Fitting an antibody to a Citrus NAC domain

The surface that this antibody covered, on a NAC domain-containing protein from Citrus, was made of short helices and their neighbouring loops, with aromatic and aliphatic side chains lying among charged ones. A structure prediction model produced every structure and binding outcome described here, and none was measured.

The target sequence was: MQEHRPFLPHGFQFRPSDEELIEHYLKKKVSGIFIPLAEYFIRDCNLYQEKPSEIWDSHGGPFLNADEDLYFFTQLKKKSSKGSRIDRKVGSSCGTWQGEDAGKDIVSGQSKIKIGSKKRFRYEKQGCEDHGAWIMHEYTLHMPKNRATNYVLCRLRKNRPTGHDI

The starting antibody Fv, numbered sequentially along each chain, was: VH: EVQLVESGGGLVQPGGSLRLSCVASGFTFSSYQMNWVRQAPGKGLEWLSYIRSDGSTIYYADSVKGRFTISRDNAKNSMYLQMNSLRAEDTAVYYCVRDSPRELGDIITPTFYSWGQGTLVTVSS VL: DIVMTQSPLSLPVTPGEPASISCRSSQSLVILAGKLLDWYLQKPGQSPQLLIYLASNRDSGVPDRFSGSGSGTDFTLKISRVEAEDVGVYYCMQALLDYTFGQGTRLEIK

Structure prediction before any mutation:
Amino acid sequence: MQEHRPFLPHGFQFRPSDEELIEHYLKKKVSGIFIPLAEYFIRDCNLYQEKPSEIWDSHGGPFLNADEDLYFFTQLKKKSSKGSRIDRKVGSSCGTWQGEDAGKDIVSGQSKIKIGSKKRFRYEKQGCEDHGAWIMHEYTLHMPKNRATNYVLCRLRKNRPTGHDI
Amino acid sequence: EVQLVESGGGLVQPGGSLRLSCVASGFTFSSYQMNWVRQAPGKGLEWLSYIRSDGSTIYYADSVKGRFTISRDNAKNSMYLQMNSLRAEDTAVYYCVRDSPRELGDIITPTFYSWGQGTLVTVSS
Amino acid sequence: DIVMTQSPLSLPVTPGEPASISCRSSQSLVILAGKLLDWYLQKPGQSPQLLIYLASNRDSGVPDRFSGSGSGTDFTLKISRVEAEDVGVYYCMQALLDYTFGQGTRLEIK
């Protein structure tokens, strides 16, 4: 099933800030609040079910401008019940999302309090055209311990030459 | 020519149930998000429920959550509202509403572009 | 819930004169993607129809005597010269979180 990428009115693009992704989208999604704009631009998708090129092609990626990304809500799965490590293997293909950084804190511009974090990943699968070709940023909501969630927001893009990634 | 035709309204007693239908034509129904909106006599508009084009996500206003169920059948170009445990304050004209986009590949805003003519529900003992 | 407050609730107007309708939200309706505020007109005996989306964009076929403006929590619909066909109830609607309508402004020719 393939869906065409929608367009905003002339002069508008869907390019949320890190703060908006956490506060307006991820936090509200976890709270069960309806976000009408998100139903067009941030789909529920098991990012760990298919290789990223298939997800890209089936969610309107080919219609994006060069600097646009796809956005998804997804659920992390742990490697074991004892640890905090997350299993990021991708389906039967055995590709994985490999971490490239230690993560960044995201702070509210208004309250100056940490609201979440983002972490950068690269898709890896030896002998696959997708190997090294895809970047994903995973956004995590900062929650009190008694309200933990495995929902995250993922930003998916094609890997670009160095110097374009900020 | 986009058309949305509601049916199933009528008189029902408090605590009763009623099922509204909306039949769509003139566009690719399965590509559009749909909503129900109501208007009590002499009053303003109230959004009630949203359903995604493929039926995968559904939302309700708090006033109807737990009592009303939205559904769609894309093969029949139809949307439904099952209304249970009806109350006097549910008396209203009920509108079937097409959310954007206006057409496939067109501009997307969360906007109520097309409205049906409405069907009257009266809840009275 | 985001509360939408319109003023005035009743607006009698002489034909040919301007009209202005205010809509205020309990929180900002502005994100980087846009200003998530629409205007609708319900003419007597008819279903509502879209006038303005994203605060200031006229829907196709809407006369250019209608204009929308505003940002943050304060939005305005203006009609530069009211005509008899403009009679009805005007609603603002926010689409940032859920959908919420203002209570409506009844425009009448006096």

At the start, heavy-chain W47, Y50 and Y59 and light-chain Y99 gathered around target F34. Heavy-chain CDR-H3 reached target P6 to P9, P36, L37 and Y40, while the light chain covered target E20, H24 and K28. A script chose the substitutions, and each variant was built on and compared with the best design so far.

The first variant carried heavy-chain P101L, at a CDR-H3 proline with no steady hold on the target. The substitution was predicted to be beneficial, and this became the best design so far. The leucine made no steady contact either, so its contacts did not explain the gain. Removing proline's backbone constraint may have let the loop settle differently.

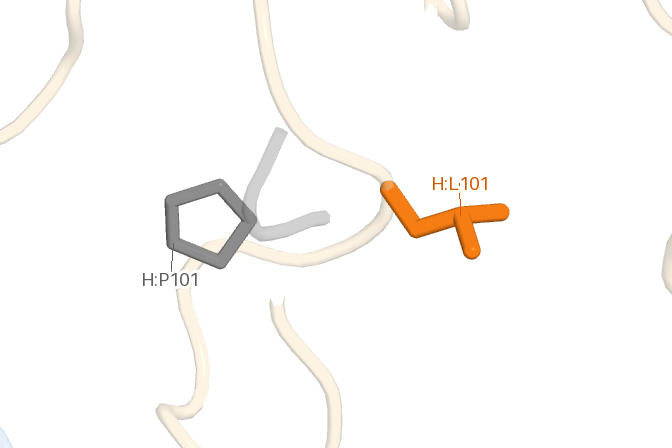
Heavy-chain P101L, with the old binder laid onto the new pose and no target residue near enough to draw; close-ups show old side chains gray, new ones orange and target residues blue. Only one of the repeated predictions is pictured each time, with dashes for its possible hydrogen bonds; the text goes by what most predictions agree on, which may be fewer bonds.

Heavy-chain Y59M replaced a CDR-H2 tyrosine that rested against target F34. It was predicted to be strongly deleterious. The model could no longer place the antibody with confidence. Methionine is hydrophobic but flexible, and probably could not stand in for a flat ring against a phenylalanine.

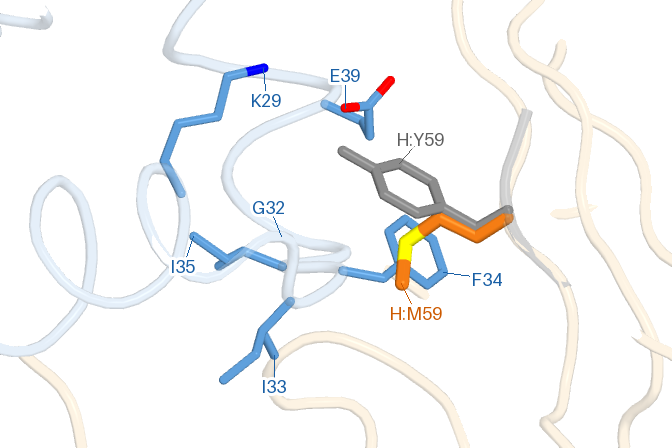
Heavy-chain Y59M laid onto the earlier design's pose, near target I33, F34 and E39.

Next came heavy-chain P110H, where the CDR-H3 proline lay against target P36 and L37. The prediction was markedly deleterious. Histidine kept both neighbours and added target Y40, but heavy-chain I107 lost target P9, and heavy-chain I108 lost target Y40 and its backbone hydrogen bond with target F7. The larger, more polar ring seemed to disturb the rest of the loop.

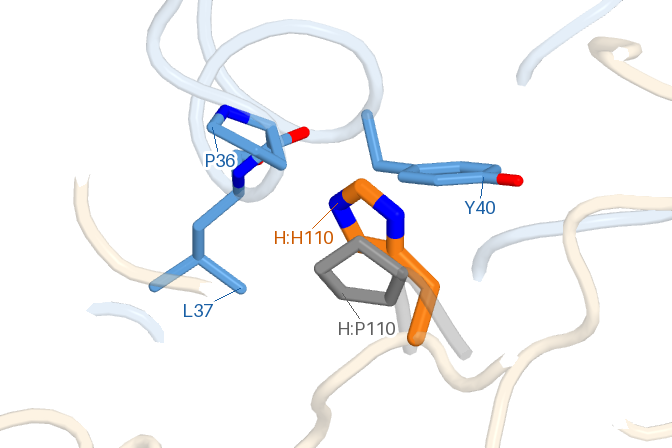
Heavy-chain P110H beside target P36, L37 and Y40.

One variant combined heavy-chain Q33K, Y50V and D106Y with light-chain L96Y. Heavy-chain Q33 had touched target Y40 and hydrogen-bonded to the backbone of target E39. Heavy-chain Y50 had met target F34 and hydrogen-bonded to E39, heavy-chain D106 had grazed target F7, and light-chain L96 had leaned on target H24. Together the substitutions were predicted to be severely deleterious. No reliable pose emerged, and the blame could not be assigned to any one of them.

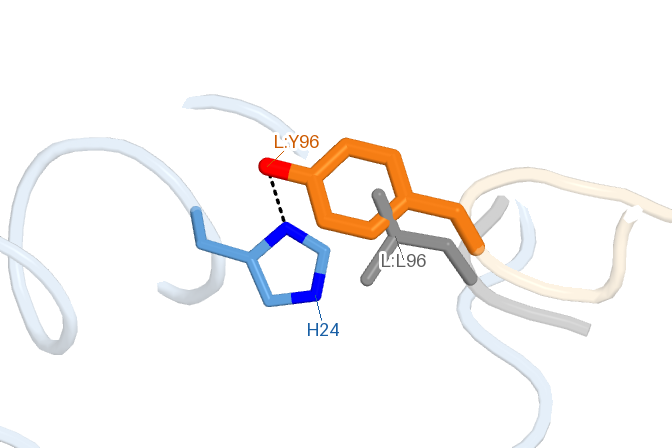
Light-chain L96Y beside target H24.

Heavy-chain T57L changed a CDR-H2 threonine that by then only brushed target E39. This was predicted to be neutral, and it was not kept. Leucine brushed E39 just as lightly. Elsewhere, contacts were traded: heavy-chain Y59 gained target I33 and heavy-chain P110 gained target Y40, while heavy-chain I108 lost its backbone bond with target F7 and light-chain L54 lost target P9. Position 57 appeared peripheral enough to accept either side chain.

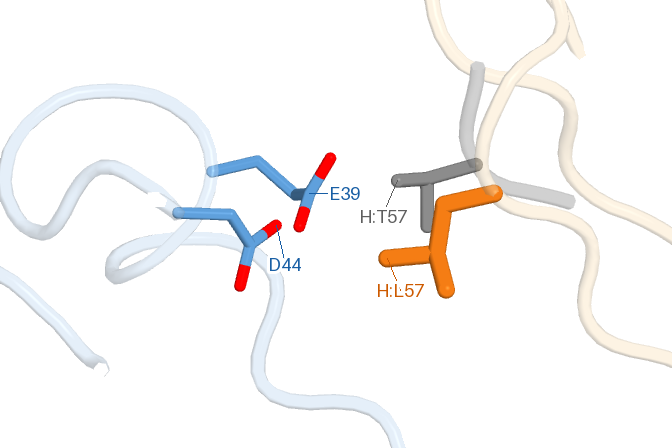
Heavy-chain T57L near target E39 and D44.

Heavy-chain Y50H, Y59I, G105F and T109I were then tried together. Both tyrosines had flanked target F34, with Y50 also bonded to target E39, while the glycine and threonine had skimmed target F7 and Y40, respectively. A large deleterious effect was predicted. The binding pose became uncertain. Losing both tyrosines was a plausible cause, although the added bulk in CDR-H3 could also have mattered.

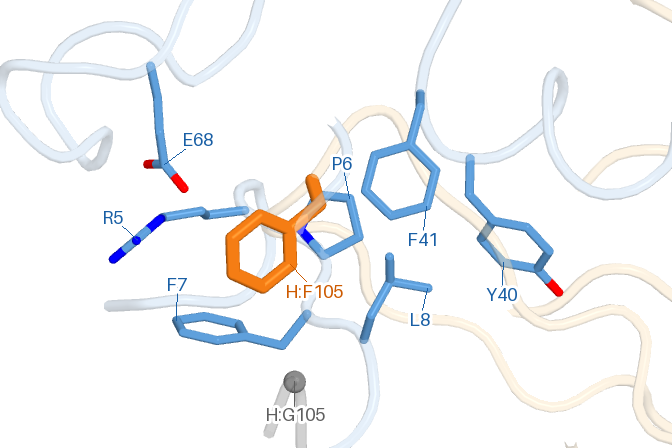
Heavy-chain G105F laid onto the earlier design's pose, near target P6, F7, Y40 and F41.

Another heavy-chain set was Y50R, Y59F, T109F and P110A. It altered the same tyrosines beside target F34, the threonine at the edge of target Y40, and the proline against target P36 and L37. This set was predicted to be strongly deleterious. The model found no convincing placement. Phenylalanine preserved a ring at position 59, but with so much else changed, the variant could not show whether a ring alone sufficed.

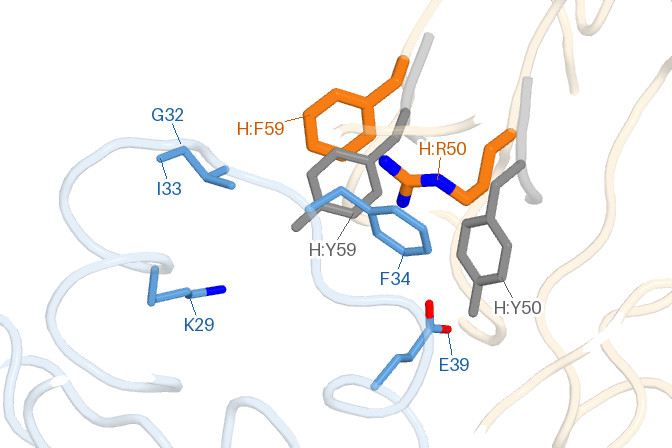
Heavy-chain Y59F and Y50R near target I33, F34 and E39.

Heavy-chain Q33P was joined by light-chain I31V, L32M and Y99P. The glutamine had engaged target E39 and Y40, and the isoleucine target E20 and H24. The leucine had lain along target P16, S17 and E20, with a backbone hydrogen bond to E20, and the tyrosine had covered target F34 and P36. The combination was predicted to be heavily deleterious. It gave no trustworthy pose. The new prolines may have distorted their loops while removing useful side chains, though neither was tested alone.

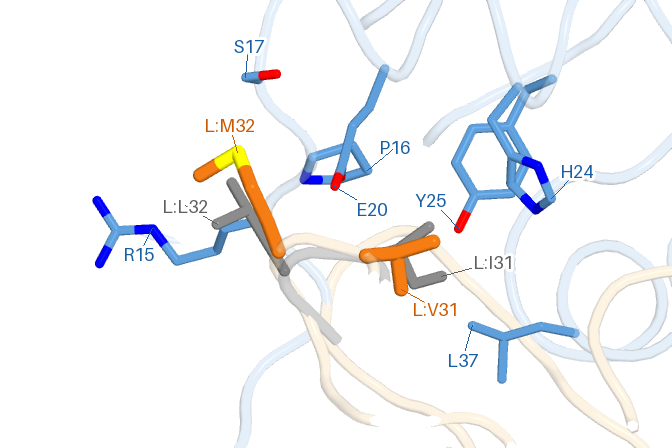
Light-chain L32M and I31V laid onto the earlier design's pose, near target P16, S17, E20 and H24.

The following variant paired heavy-chain S100R with light-chain L32E, G34S and D98Y. The serine had touched target Y40, the leucine target P16, S17 and E20, and the glycine, faintly, target F12. The aspartate had shared a backbone hydrogen bond with target F34. Here the predicted effect was sharply deleterious. The antibody's position was left unresolved. A glutamate placed near target E20 might have been repelled, but that was only one possible cause.

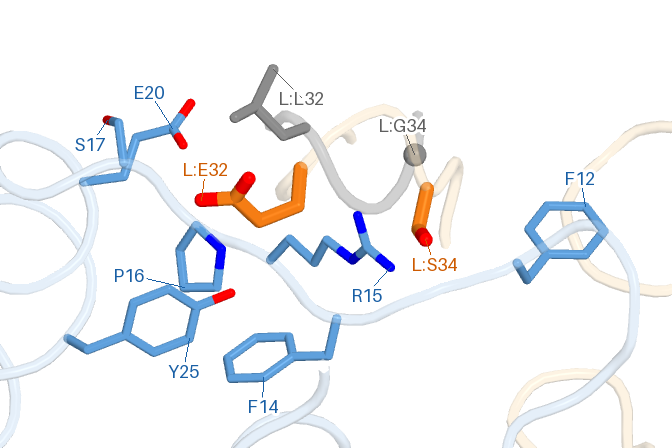
Light-chain L32E and G34S near target F12, P16, S17 and E20.

Heavy-chain Y59R returned to the tyrosine against target F34, this time alone. Arginine was predicted to be strongly deleterious. No dependable pose remained. Its flat, charged tip evidently did not replace the aromatic ring, even with target E39 nearby.

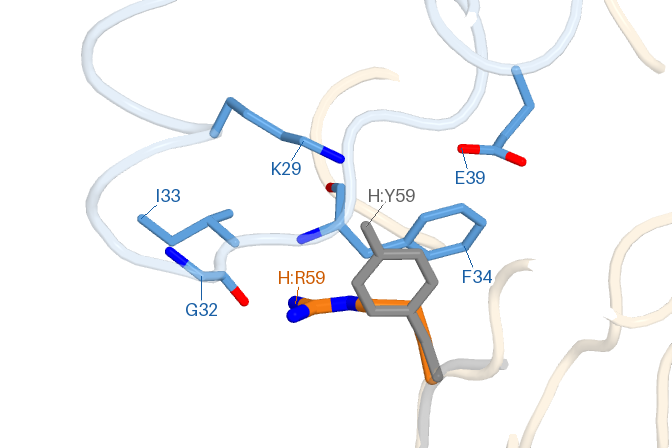
Heavy-chain Y59R laid onto the earlier design's pose, near target K29, F34 and E39.

Heavy-chain Y59K put lysine in place of that same partner of target F34. The prediction was deleterious by a wide margin. Again the model could not settle on a complex. Since uncharged methionine had also fared poorly, loss of the tyrosine was a likelier explanation than charge alone.

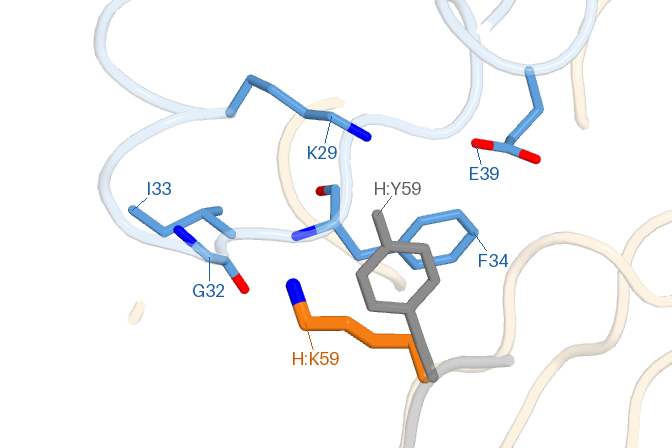
Heavy-chain Y59K laid onto the earlier design's pose, near target K29, F34 and E39.

Heavy-chain S100Y enlarged a CDR-H3 serine that sat against target Y40. The change was predicted to be neutral and was left behind. The tyrosine only grazed Y40, and the pose shifted. Heavy-chain T57 and Y59 gained hydrogen bonds to target E39 as heavy-chain Y50 lost its own, and CDR-H3 let go of target P6 and P9. Gains and losses apparently balanced.

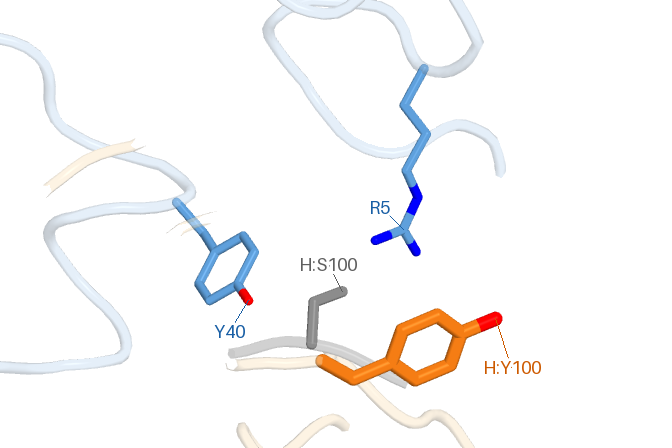
Heavy-chain S100Y near target R5 and Y40.

Light-chain Y99K replaced the CDR-L3 tyrosine covering target F34 and P36. It was predicted to be severely deleterious. With lysine there, no pose could be trusted. A flexible, charged side chain was probably a poor match for those nonpolar rings.

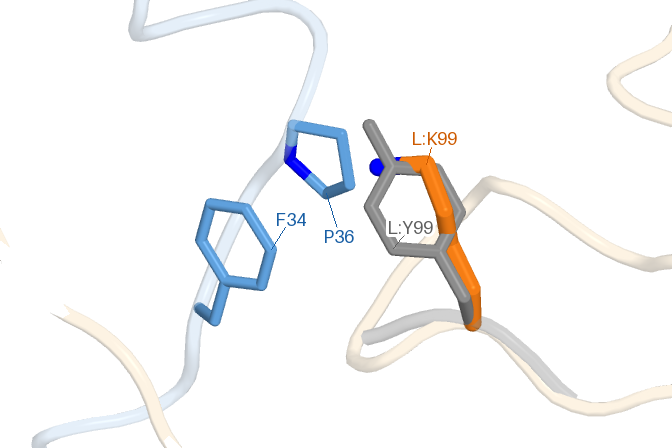
Light-chain Y99K laid onto the earlier design's pose, beside target F34 and P36.

Heavy-chain Y50T shortened the residue that touched target F34 and E39 and hydrogen-bonded to the latter. A strongly deleterious effect was predicted. Threonine still reached F34 but lost E39, and new contacts to E39 from heavy-chain Q33 and Y59 did not compensate. Because the S100Y variant had lost the same hydrogen bond at no predicted cost, the tyrosine's bulk and reach probably mattered more than its hydroxyl.

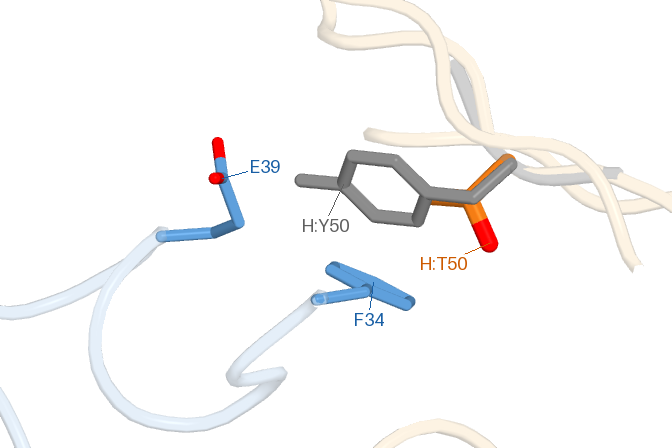
Heavy-chain Y50T beside target F34 and E39.

Heavy-chain E103I was combined with light-chain L32M, L97E and D98A. The glutamate had made no steady contact. Light-chain L32 had touched target P16, S17 and E20, L97 had touched target H24, K28 and I33, and D98 had bonded backbone to backbone with target F34. This combination was predicted to be beneficial and became the best design so far.

Heavy-chain I103 now nestled against target P9 and F12. Light-chain M32 met target F14 and P16 and kept the backbone bond to E20. Light-chain E97 formed a salt bridge with target K28 while still touching I33, and light-chain A98 retained the backbone bond with target F34. The pose shifted, with heavy-chain T57 and Y59 taking over hydrogen bonding to target E39 from Y50, and heavy-chain I107 and I108 losing target P9 and P6, respectively. Added nonpolar contact and charge pairing were plausible reasons for the gain, but no substitution was isolated. L32M had also appeared in a variant that fared badly.

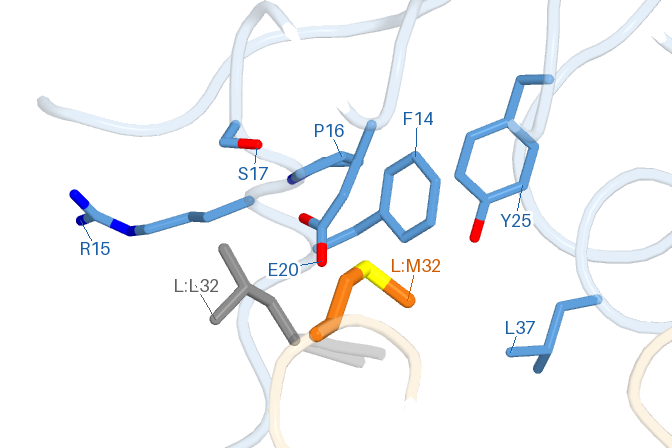
Light-chain L32M near target F14, P16 and E20.

That design was the best overall, with a confidently modelled interface and a better predicted outcome than the start. It carried heavy-chain P101L and E103I and light-chain L32M, L97E and D98A, and its heavy-chain L101 now touched target Y40.

Its sequence was: VH: EVQLVESGGGLVQPGGSLRLSCVASGFTFSSYQMNWVRQAPGKGLEWLSYIRSDGSTIYYADSVKGRFTISRDNAKNSMYLQMNSLRAEDTAVYYCVRDSLRILGDIITPTFYSWGQGTLVTVSS VL: DIVMTQSPLSLPVTPGEPASISCRSSQSLVIMAGKLLDWYLQKPGQSPQLLIYLASNRDSGVPDRFSGSGSGTDFTLKISRVEAEDVGVYYCMQALEAYTFGQGTRLEIK

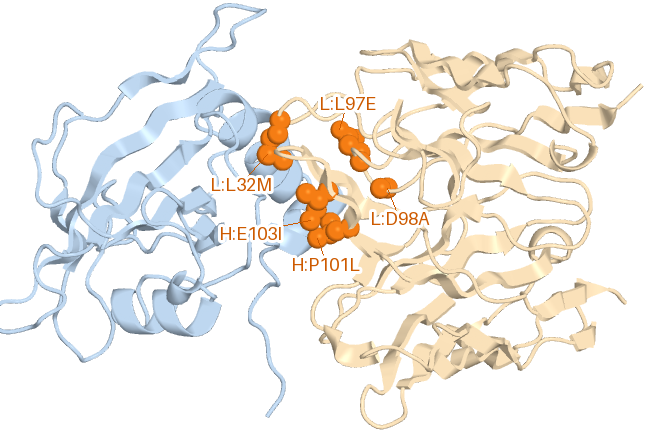
The whole final complex, with the target pale blue, the binder pale orange and side chains that differ from the start as orange spheres.

For this target, the predictions favored tyrosines at heavy-chain 50 and 59 and light-chain 99 around target F34, and proline at heavy-chain 110 against target P36 and L37. On the evidence of a combined variant, they also favored nonpolar side chains at heavy-chain 103 and light-chain 32, facing the target's loop from P9 to P16, and an acid at light-chain 97 opposite target K28. Light-chain 98 held the target through its backbone and accepted alanine, while heavy-chain 57 and 100 tolerated larger residues without gain. The changes to avoid, by these predictions, were small, flexible or positively charged replacements for the tyrosines around target F34, and histidine in place of the proline at heavy-chain 110.